The target was peptidyl-prolyl cis-trans isomerase.

Target sequence: MFIVDKAATASMNHKLPTPKIIFFDIDDTLSRNGIIAEHNKATLEQLSETDIKLVISTGRSKAIIPDDILALLDADVLDAIICMNGQYSFDKSGRISHYPLSAEQTDNIVQLCQQSELIHKFDSATHIAWSSENERLREYNARTPNSIVDPVYYQSTPVYQCSVFFNNQQDKMQDVNFAQHDLKLVHWHQIGADILPVDASKARGIKDVCEYYSVDVSECMAFGDGMNDLEMFDLVGFAVAMGDAQPALIARADFVTGTIEAFGIQAVLEQLCIKQKA

Starting binder sequence: MSEPARELLRLLKRRFLPDDAEDLLEEIMTVFADGQDEHDSIFAQMIRAIDRGDRAELRRLFEQARALPDPRQRRRLENILRLLYDAVERAQ

Backbone model:
Amino acid sequence: MFIVDKAATASMNHKLPTPKIIFFDIDDTLSRNGIIAEHNKATLEQLSETDIKLVISTGRSKAIIPDDILALLDADVLDAIICMNGQYSFDKSGRISHYPLSAEQTDNIVQLCQQSELIHKFDSATHIAWSSENERLREYNARTPNSIVDPVYYQSTPVYQCSVFFNNQQDKMQDVNFAQHDLKLVHWHQIGADILPVDASKARGIKDVCEYYSVDVSECMAFGDGMNDLEMFDLVGFAVAMGDAQPALIARADFVTGTIEAFGIQAVLEQLCIKQKA
Amino acid sequence: MSEPARELLRLLKRRFLPDDAEDLLEEIMTVFADGQDEHDSIFAQMIRAIDRGDRAELRRLFEQARALPDPRQRRRLENILRLLYDAVERAQ
Repeated sequence: MFIVDKAATASMNHKLPTPKIIFFDIDDTLSRNGIIAEHNKATLEQLSETDIKLVISTGRSKAIIPDDILALLDADVLDAIICMNGQYSFDKSGRISHYPLSAEQTDNIVQLCQQSELIHKFDSATHIAWSSENERLREYNARTPNSIVDPVYYQSTPVYQCSVFFNNQQDKMQDVNFAQHDLKLVHWHQIGADILPVDASKARGIKDVCEYYSVDVSECMAFGDGMNDLEMFDLVGFAVAMGDAQPALIARADFVTGTIEAFGIQAVLEQLCIKQKA
Repeated sequence: MSEPARELLRLLKRRFLPDDAEDLLEEIMTVFADGQDEHDSIFAQMIRAIDRGDRAELRRLFEQARALPDPRQRRRLENILRLLYDAVERAQ
């Protein structure tokens, strides 16, 4: 759905303050199919020549952050990355914040997954550790050096989130089982979800990064497309939904821009850059 | 679920996939449940206008939303009203 053409122009005429930090989701915001769009990369590179800080906010495990995103951090184009839905944040110099799962939380996750015979994985700062292996996973692990099979990995290494893969027949029961232990599911696929503490969110990571840089969240802008961006949109001073974002996120946005293919991020930021360069 | 909410959900399902329509309804109910008396009135008027297919009334409600003093709340309500207007258009 493209509702941005007229609304985008009218909204940007309201003289919005220049943000001090801009937060970006990766998948379906900066990138398609795991590859950053060239015009988004160029826009980030141009903005890196300003005083605006550029920060990633993603649900991805740190171990599978795309190489092109990591290269932008290494080149000082990006200033920081919030990953694992706010459970781990870092910059080029090291870790900014982290919230490892407790032993009680990991034991409860393992018990619930075992009771329902669910394949799951834990994410550490360096690896993805799977509970078991099937043929698809063997092919994935062969291509993904930081993805291993170790059902007891969480016992010896701090882990930050879990992902679970449901059987079709069991999908409806899983949210109730995890809620009993102050855990929540963030669904990203019909049969796939992340398991997190109820207080984990991209917004918590944003608060940590804002504290780290001494910036008020009201001076921040964010771009996103998915349901795990709802809390981030409530927190920042100006929230921009992609043109093909989920409808509930569009409803919460301050502004709706175009899709990646319609150069939606560039369109918003060019209007702000004109004011900054003056 | 109230009868106005069921009617709104049916209209949203013409525009959006069922799970997306349910998520959007929940967000709409959250925005209007924040206890703002003017918003409660706009929500009730909006549902009646949708039920009647009254495009002129929806347009009038859209103009009322632009008069709200809080810029952020104004934009969020405008986004919701545009989504609902699109749902009425597709129903015809």

All structures and binding effects described here, however plausible, were computed rather than measured.

## Mutant 1: L83S

In the starting binder, L83S sharply reduced predicted binding. L83, on binder helix 5, had packed against target I250, whereas the serine variant could not be placed on the target with confidence. A small polar side chain was probably a poor partner for isoleucine. The starting design remained the baseline.

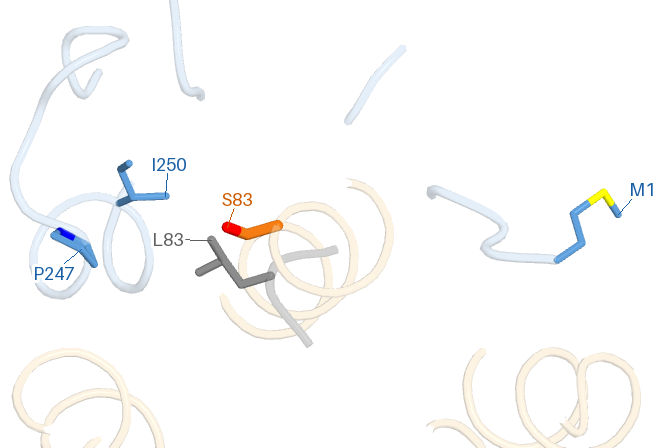
L83S near target M1, P247 and I250, with the old side chain in gray, the new one in orange and target residues in blue. Dashes in these pictures mark polar contacts in a single prediction; the description keeps to bonds found in a majority of the models.

## Mutant 2: R75H

R75H, applied to the baseline, yielded a looser predicted binder and was dropped. R75 on helix 5 had rested against target D254, and no reliable binding mode emerged with histidine. Being shorter and mostly uncharged, histidine may have complemented the aspartate less well.

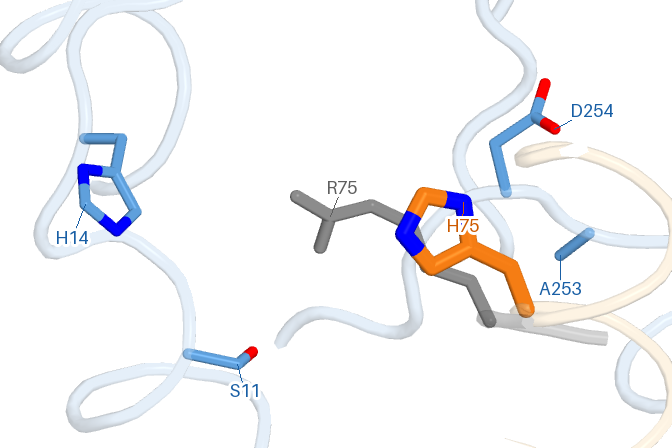
R75H with target S11, H14, A253 and D254.

## Mutant 3: E27S

The E27S variant was predicted to bind much more tightly than the baseline. E27 on helix 2 had formed a salt bridge with target R252. Serine kept the packing against target A248 and R252 and made hydrogen bonds to R252 and the A248 backbone.

The binder also shifted. Its T30, N79 and L83 gained packing against target R252, I250 and P247, respectively, while its R15 and D20 left target M1 and P247. The shorter side chain may have let helix 2 settle into a better fit, outweighing the lost salt bridge. E27S was carried forward.

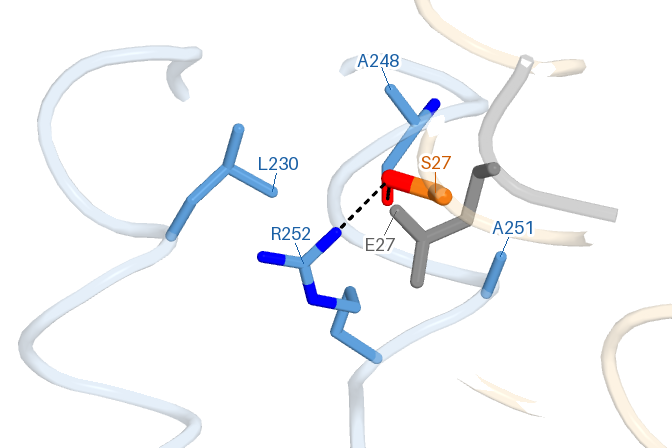
E27S with target L230, A248, A251 and R252.

## Mutant 4: S27D

S27D was flagged for a large predicted loss of affinity. S27 had hydrogen-bonded to the target's A248 backbone and R252, but the aspartate variant had no well-defined placement. Aspartate cannot normally donate a hydrogen bond, and its charge may have been unwelcome so near the target backbone. S27 was kept.

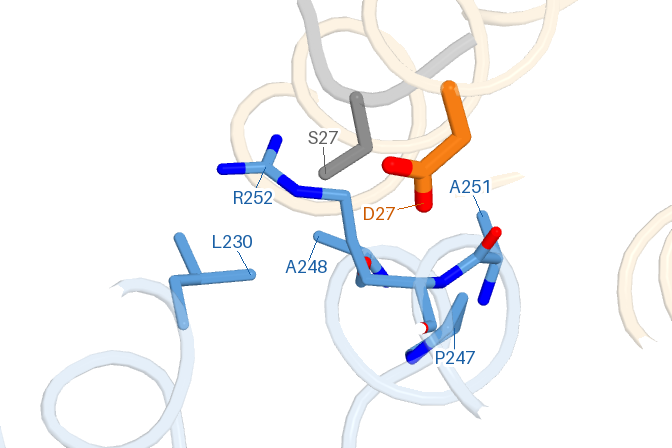
S27D laid onto the baseline's pose, with target P247, A248, A251 and R252.

## Mutant 5: L83V

L83V amounted to a setback for predicted binding, so leucine stayed. L83 had contacted both target P247 and I250, while valine reached only I250. Binder R72 and N79 also lost hydrogen bonds to the target backbone, although new packing appeared at target F2 and V4. Together with L83S, this suggested that the position needed reach as well as hydrophobicity.

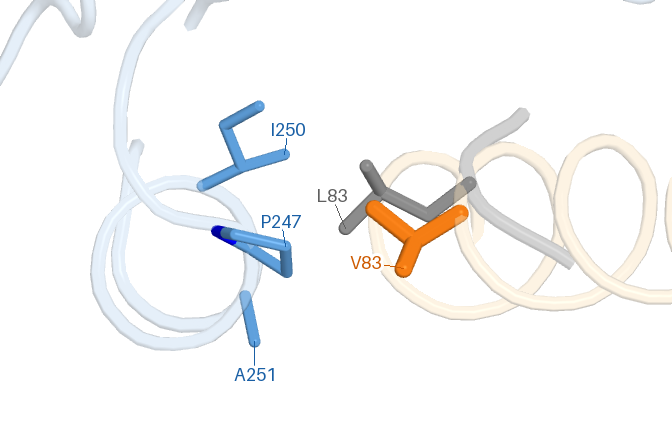
L83V with target P247, I250 and A251.

## Mutant 6: F62Y

With F62Y, predicted binding went up substantially. F62 on helix 4 had packed against target A8, yet tyrosine made no persistent target contact. Binder R59 gained packing against target F2, but the contacts did not explain so large an improvement. The baseline became E27S+F62Y.

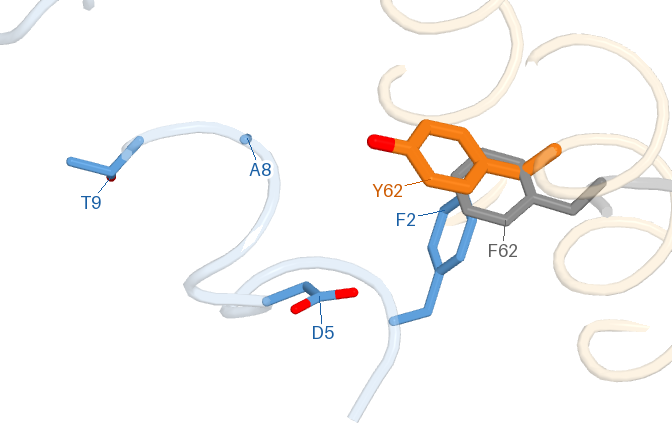
F62Y with target F2, D5, A8 and T9.

## Mutant 7: L81A

In this binder, L81A reduced modelled binding and was discarded. L81 on helix 5 had no stable target contact, and alanine only grazed target F2. Binder R59 lost its packing against that residue, while binder L24 gained contact with target A248. Leucine may have helped indirectly, by supporting the binder's fold.

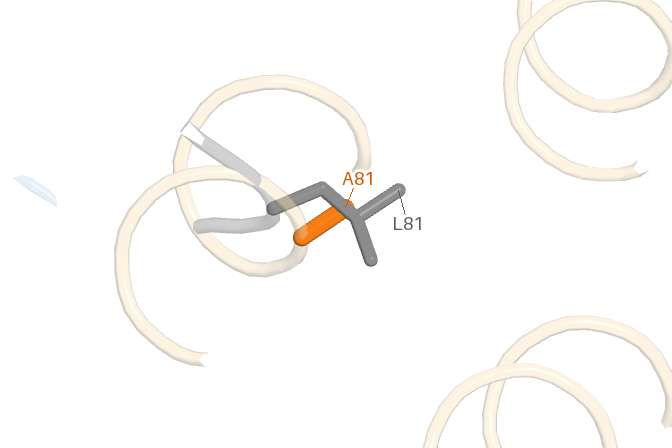
L81A, with no target residue close enough to be drawn.

## Mutant 8: Y85F

Applying Y85F yielded a binder expected to hold the target more loosely. Y85 on helix 5 had lain against target F2. Phenylalanine did not maintain that contact, and binder R59 lost touch with the same residue. The hydroxyl may have helped position the ring, although it showed no hydrogen bond to the target. Y85 was retained.

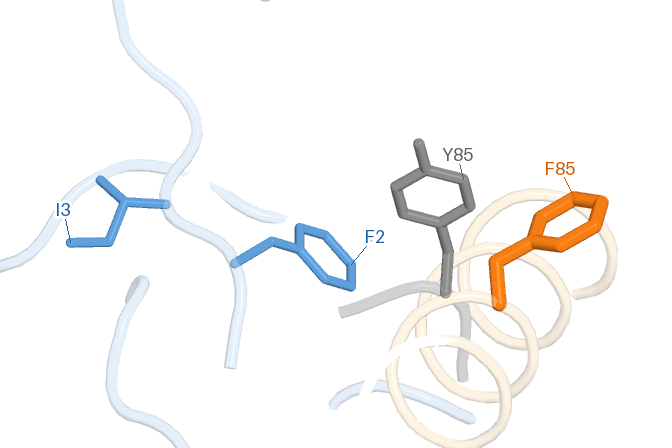
Y85F with target F2 and I3.

## Mutant 9: R76V

The complex with the R76V variant was predicted to be far weaker than that with the baseline. R76 on helix 5 had made a salt bridge with target D234 and a hydrogen bond to the backbone of target R252, despite the latter's like charge. Valine can make neither interaction through its side chain, which probably explained why the variant found no convincing placement. R76 stayed.

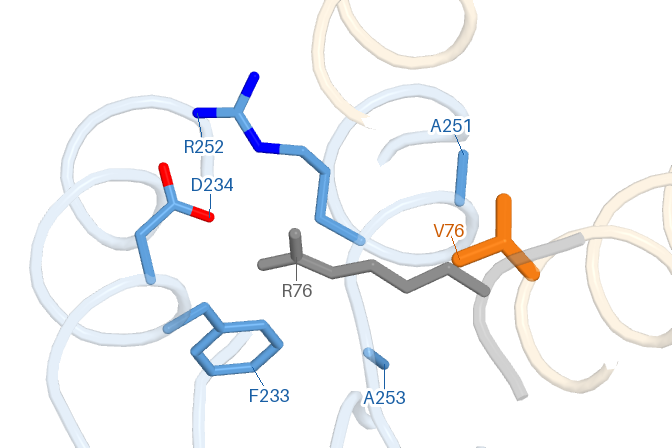
R76V with target F233, D234, A251, R252 and A253.

## Mutant 10: R75N

R75N registered as a predicted affinity loss and was not kept. In this baseline, R75 packed against target F238 and D254 and formed a salt bridge with the latter. Asparagine still touched D254 and hydrogen-bonded to its backbone, but gave up the salt bridge and the F238 contact. As with R75H, a long, positive side chain appeared preferable.

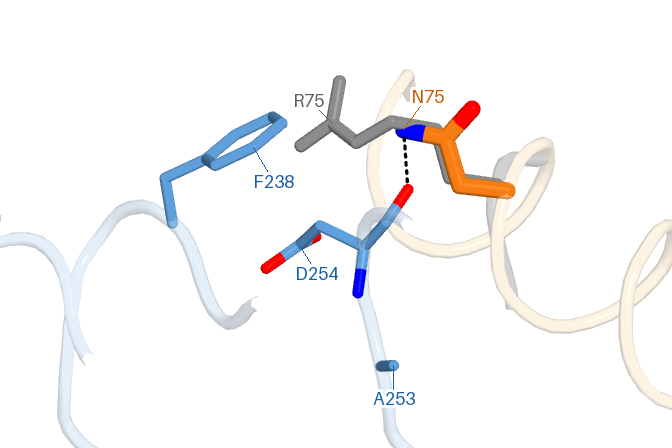
R75N with target F238, A253 and D254.

## Mutant 11: L24E

L24E was a major setback for computed binding and was rejected. L24 on helix 2 had packed against target P247, and the glutamate variant lacked a dependable bound arrangement. Placing a charge against the nonpolar proline ring probably cost both hydrophobic packing and favorable contact with water.

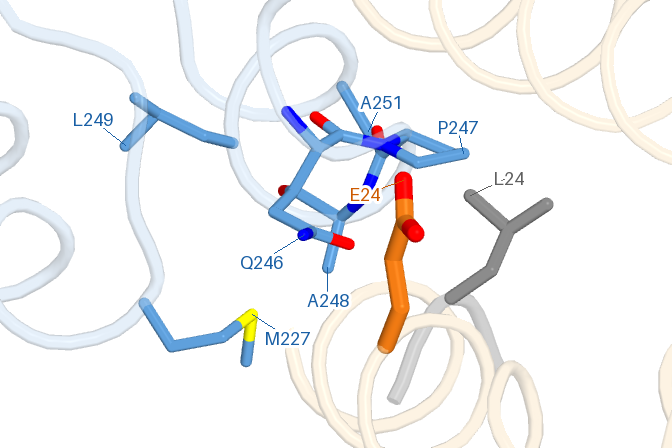
L24E laid onto the baseline's pose, with target M227, Q246, P247 and A248.

## Mutant 12: F16Y

For F16Y, predicted binding was down. Either aromatic ring at this binder loop position packed against target P247, but binder Y85 lost its contact with target F2 in the mutant. The local contacts did not reveal why the added hydroxyl was unfavorable. F16 was kept.

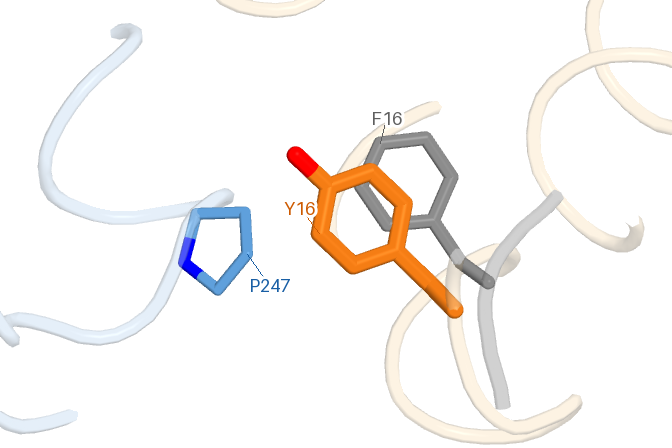
F16Y with target P247.

## Mutant 13: R15F

In this binder, R15F boosted predicted binding. Neither side chain at this helix 1 position contacted the target consistently, so the effect was presumably indirect. Binder R72 gained packing against target D254 but lost a hydrogen bond to the target's D234 backbone, and binder Y85 met target M1. Binder R76 also no longer held its charge close to that of target R252, which may have eased repulsion. The baseline became R15F+E27S+F62Y.

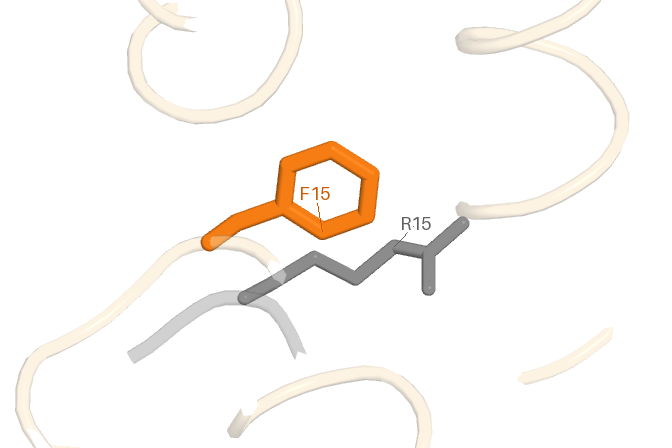
R15F, with no target residue near enough to be shown.

## Mutant 14: N79Y

N79Y, applied to the new baseline, yielded a much looser predicted binder. N79 on helix 5 had packed against target I250 and V256 and hydrogen-bonded to the target's A253 backbone. Tyrosine instead contacted target F255 and V256 and bonded to the V256 backbone, while binder D20 lost contact with target P247. The ring was probably too bulky for the site asparagine had occupied. N79 was retained.

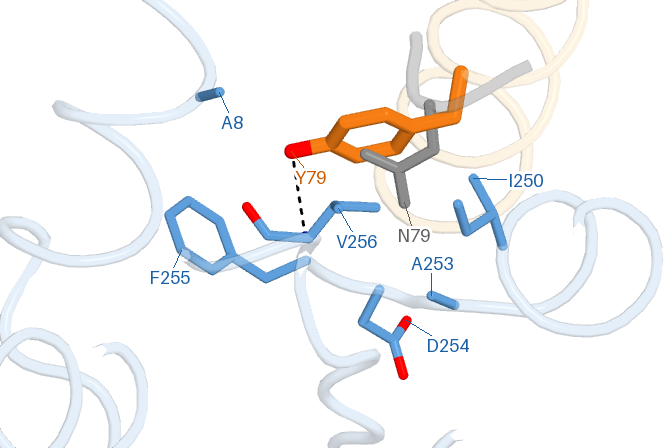
N79Y with target I250, A253, F255 and V256.

## Mutant 15: N79A

The N79A variant was computed to bind less tightly than the baseline and was set aside. Alanine only brushed target I250, A253 and V256, and the hydrogen bond to A253 disappeared. Other contacts were both gained and lost. With a larger and a smaller residue both faring worse, asparagine appeared to offer a suitable combination of size and polarity.

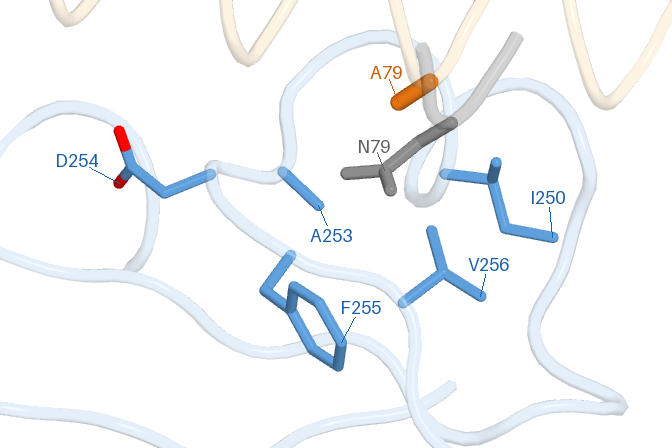
N79A with target I250, A253 and V256.

## Mutant 16: R59V

R59V registered as roughly neutral for predicted affinity. R59 on helix 4 had packed against target I3, and valine packed against target F2 instead. Binder R72 exchanged a backbone hydrogen bond at target F233 for others at D234 and G237, amid further shifts in packing. The gains and losses may have offset one another, and the baseline was unchanged.

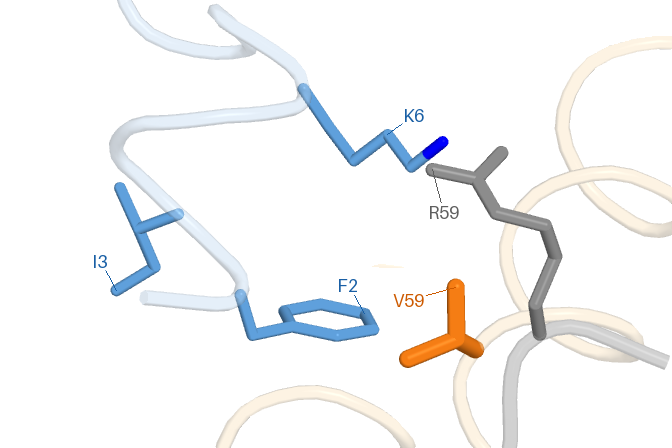
R59V with target F2, I3 and K6.

## Mutant 17: R55Q

R55Q was an essentially neutral change for modelled binding and was not adopted. R55 on helix 4 had made only glancing contact with target F2, and glutamine made no lasting contact, consistent with a position that contributed little to the interface.

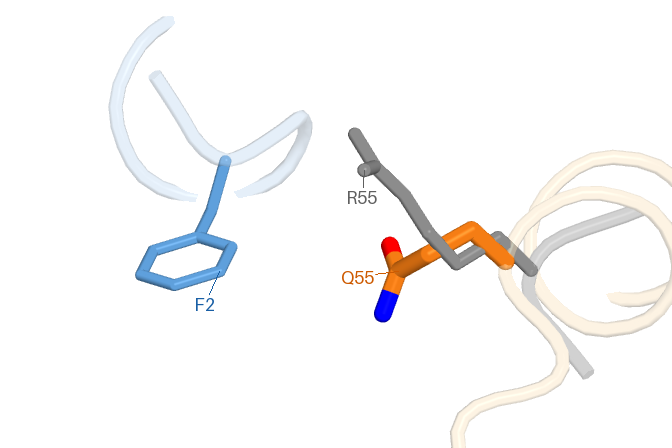
R55Q with target F2.

## Final design

The best design overall was R15F+E27S+F62Y. It was predicted to bind far better than the starting binder, and its interface was modelled with confidence.

Final binder sequence: MSEPARELLRLLKRFFLPDDAEDLLESIMTVFADGQDEHDSIFAQMIRAIDRGDRAELRRLYEQARALPDPRQRRRLENILRLLYDAVERAQ

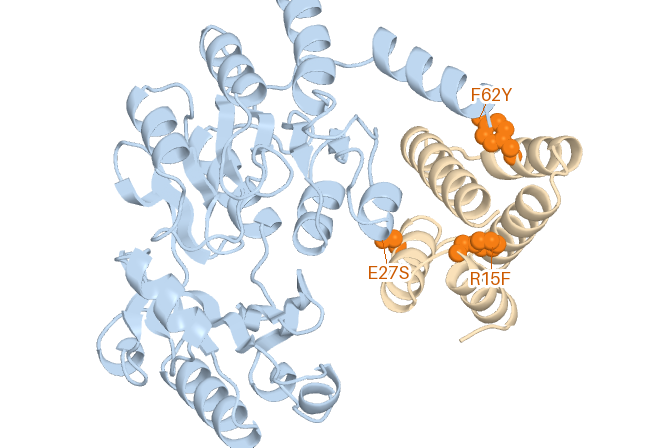
The final complex, with the target in pale blue, the binder in pale orange and the side chains changed by R15F+E27S+F62Y as orange spheres.

## What the predictions favored

The predictions favored an interface carried by binder helices 2 and 5, with nonpolar side chains covering target P247, I250 and A251. Binder F16, L24, I80 and L83 filled this role. A charge at position 24, an added hydroxyl at 16 and shorter side chains at 83 were all disfavored.

Beside that patch, long, positive side chains suited the target's acidic residues: binder R76 paired with target D234, and binder R75 and R72 with target D254. Every replacement tried at 75 or 76 lowered predicted binding, while R72 was not varied. Near the target backbone, the preference was for compact, neutral residues able to form hydrogen bonds, namely serine rather than an acid at binder position 27 and asparagine rather than tyrosine or alanine at 79.

Outside this core, the predictions favored keeping binder L81 and Y85, which met target V4 and M1 in the final model, and tolerated the changes tried at 55 and 59. They also favored binder F15 and Y62, although neither held a steady contact with the target.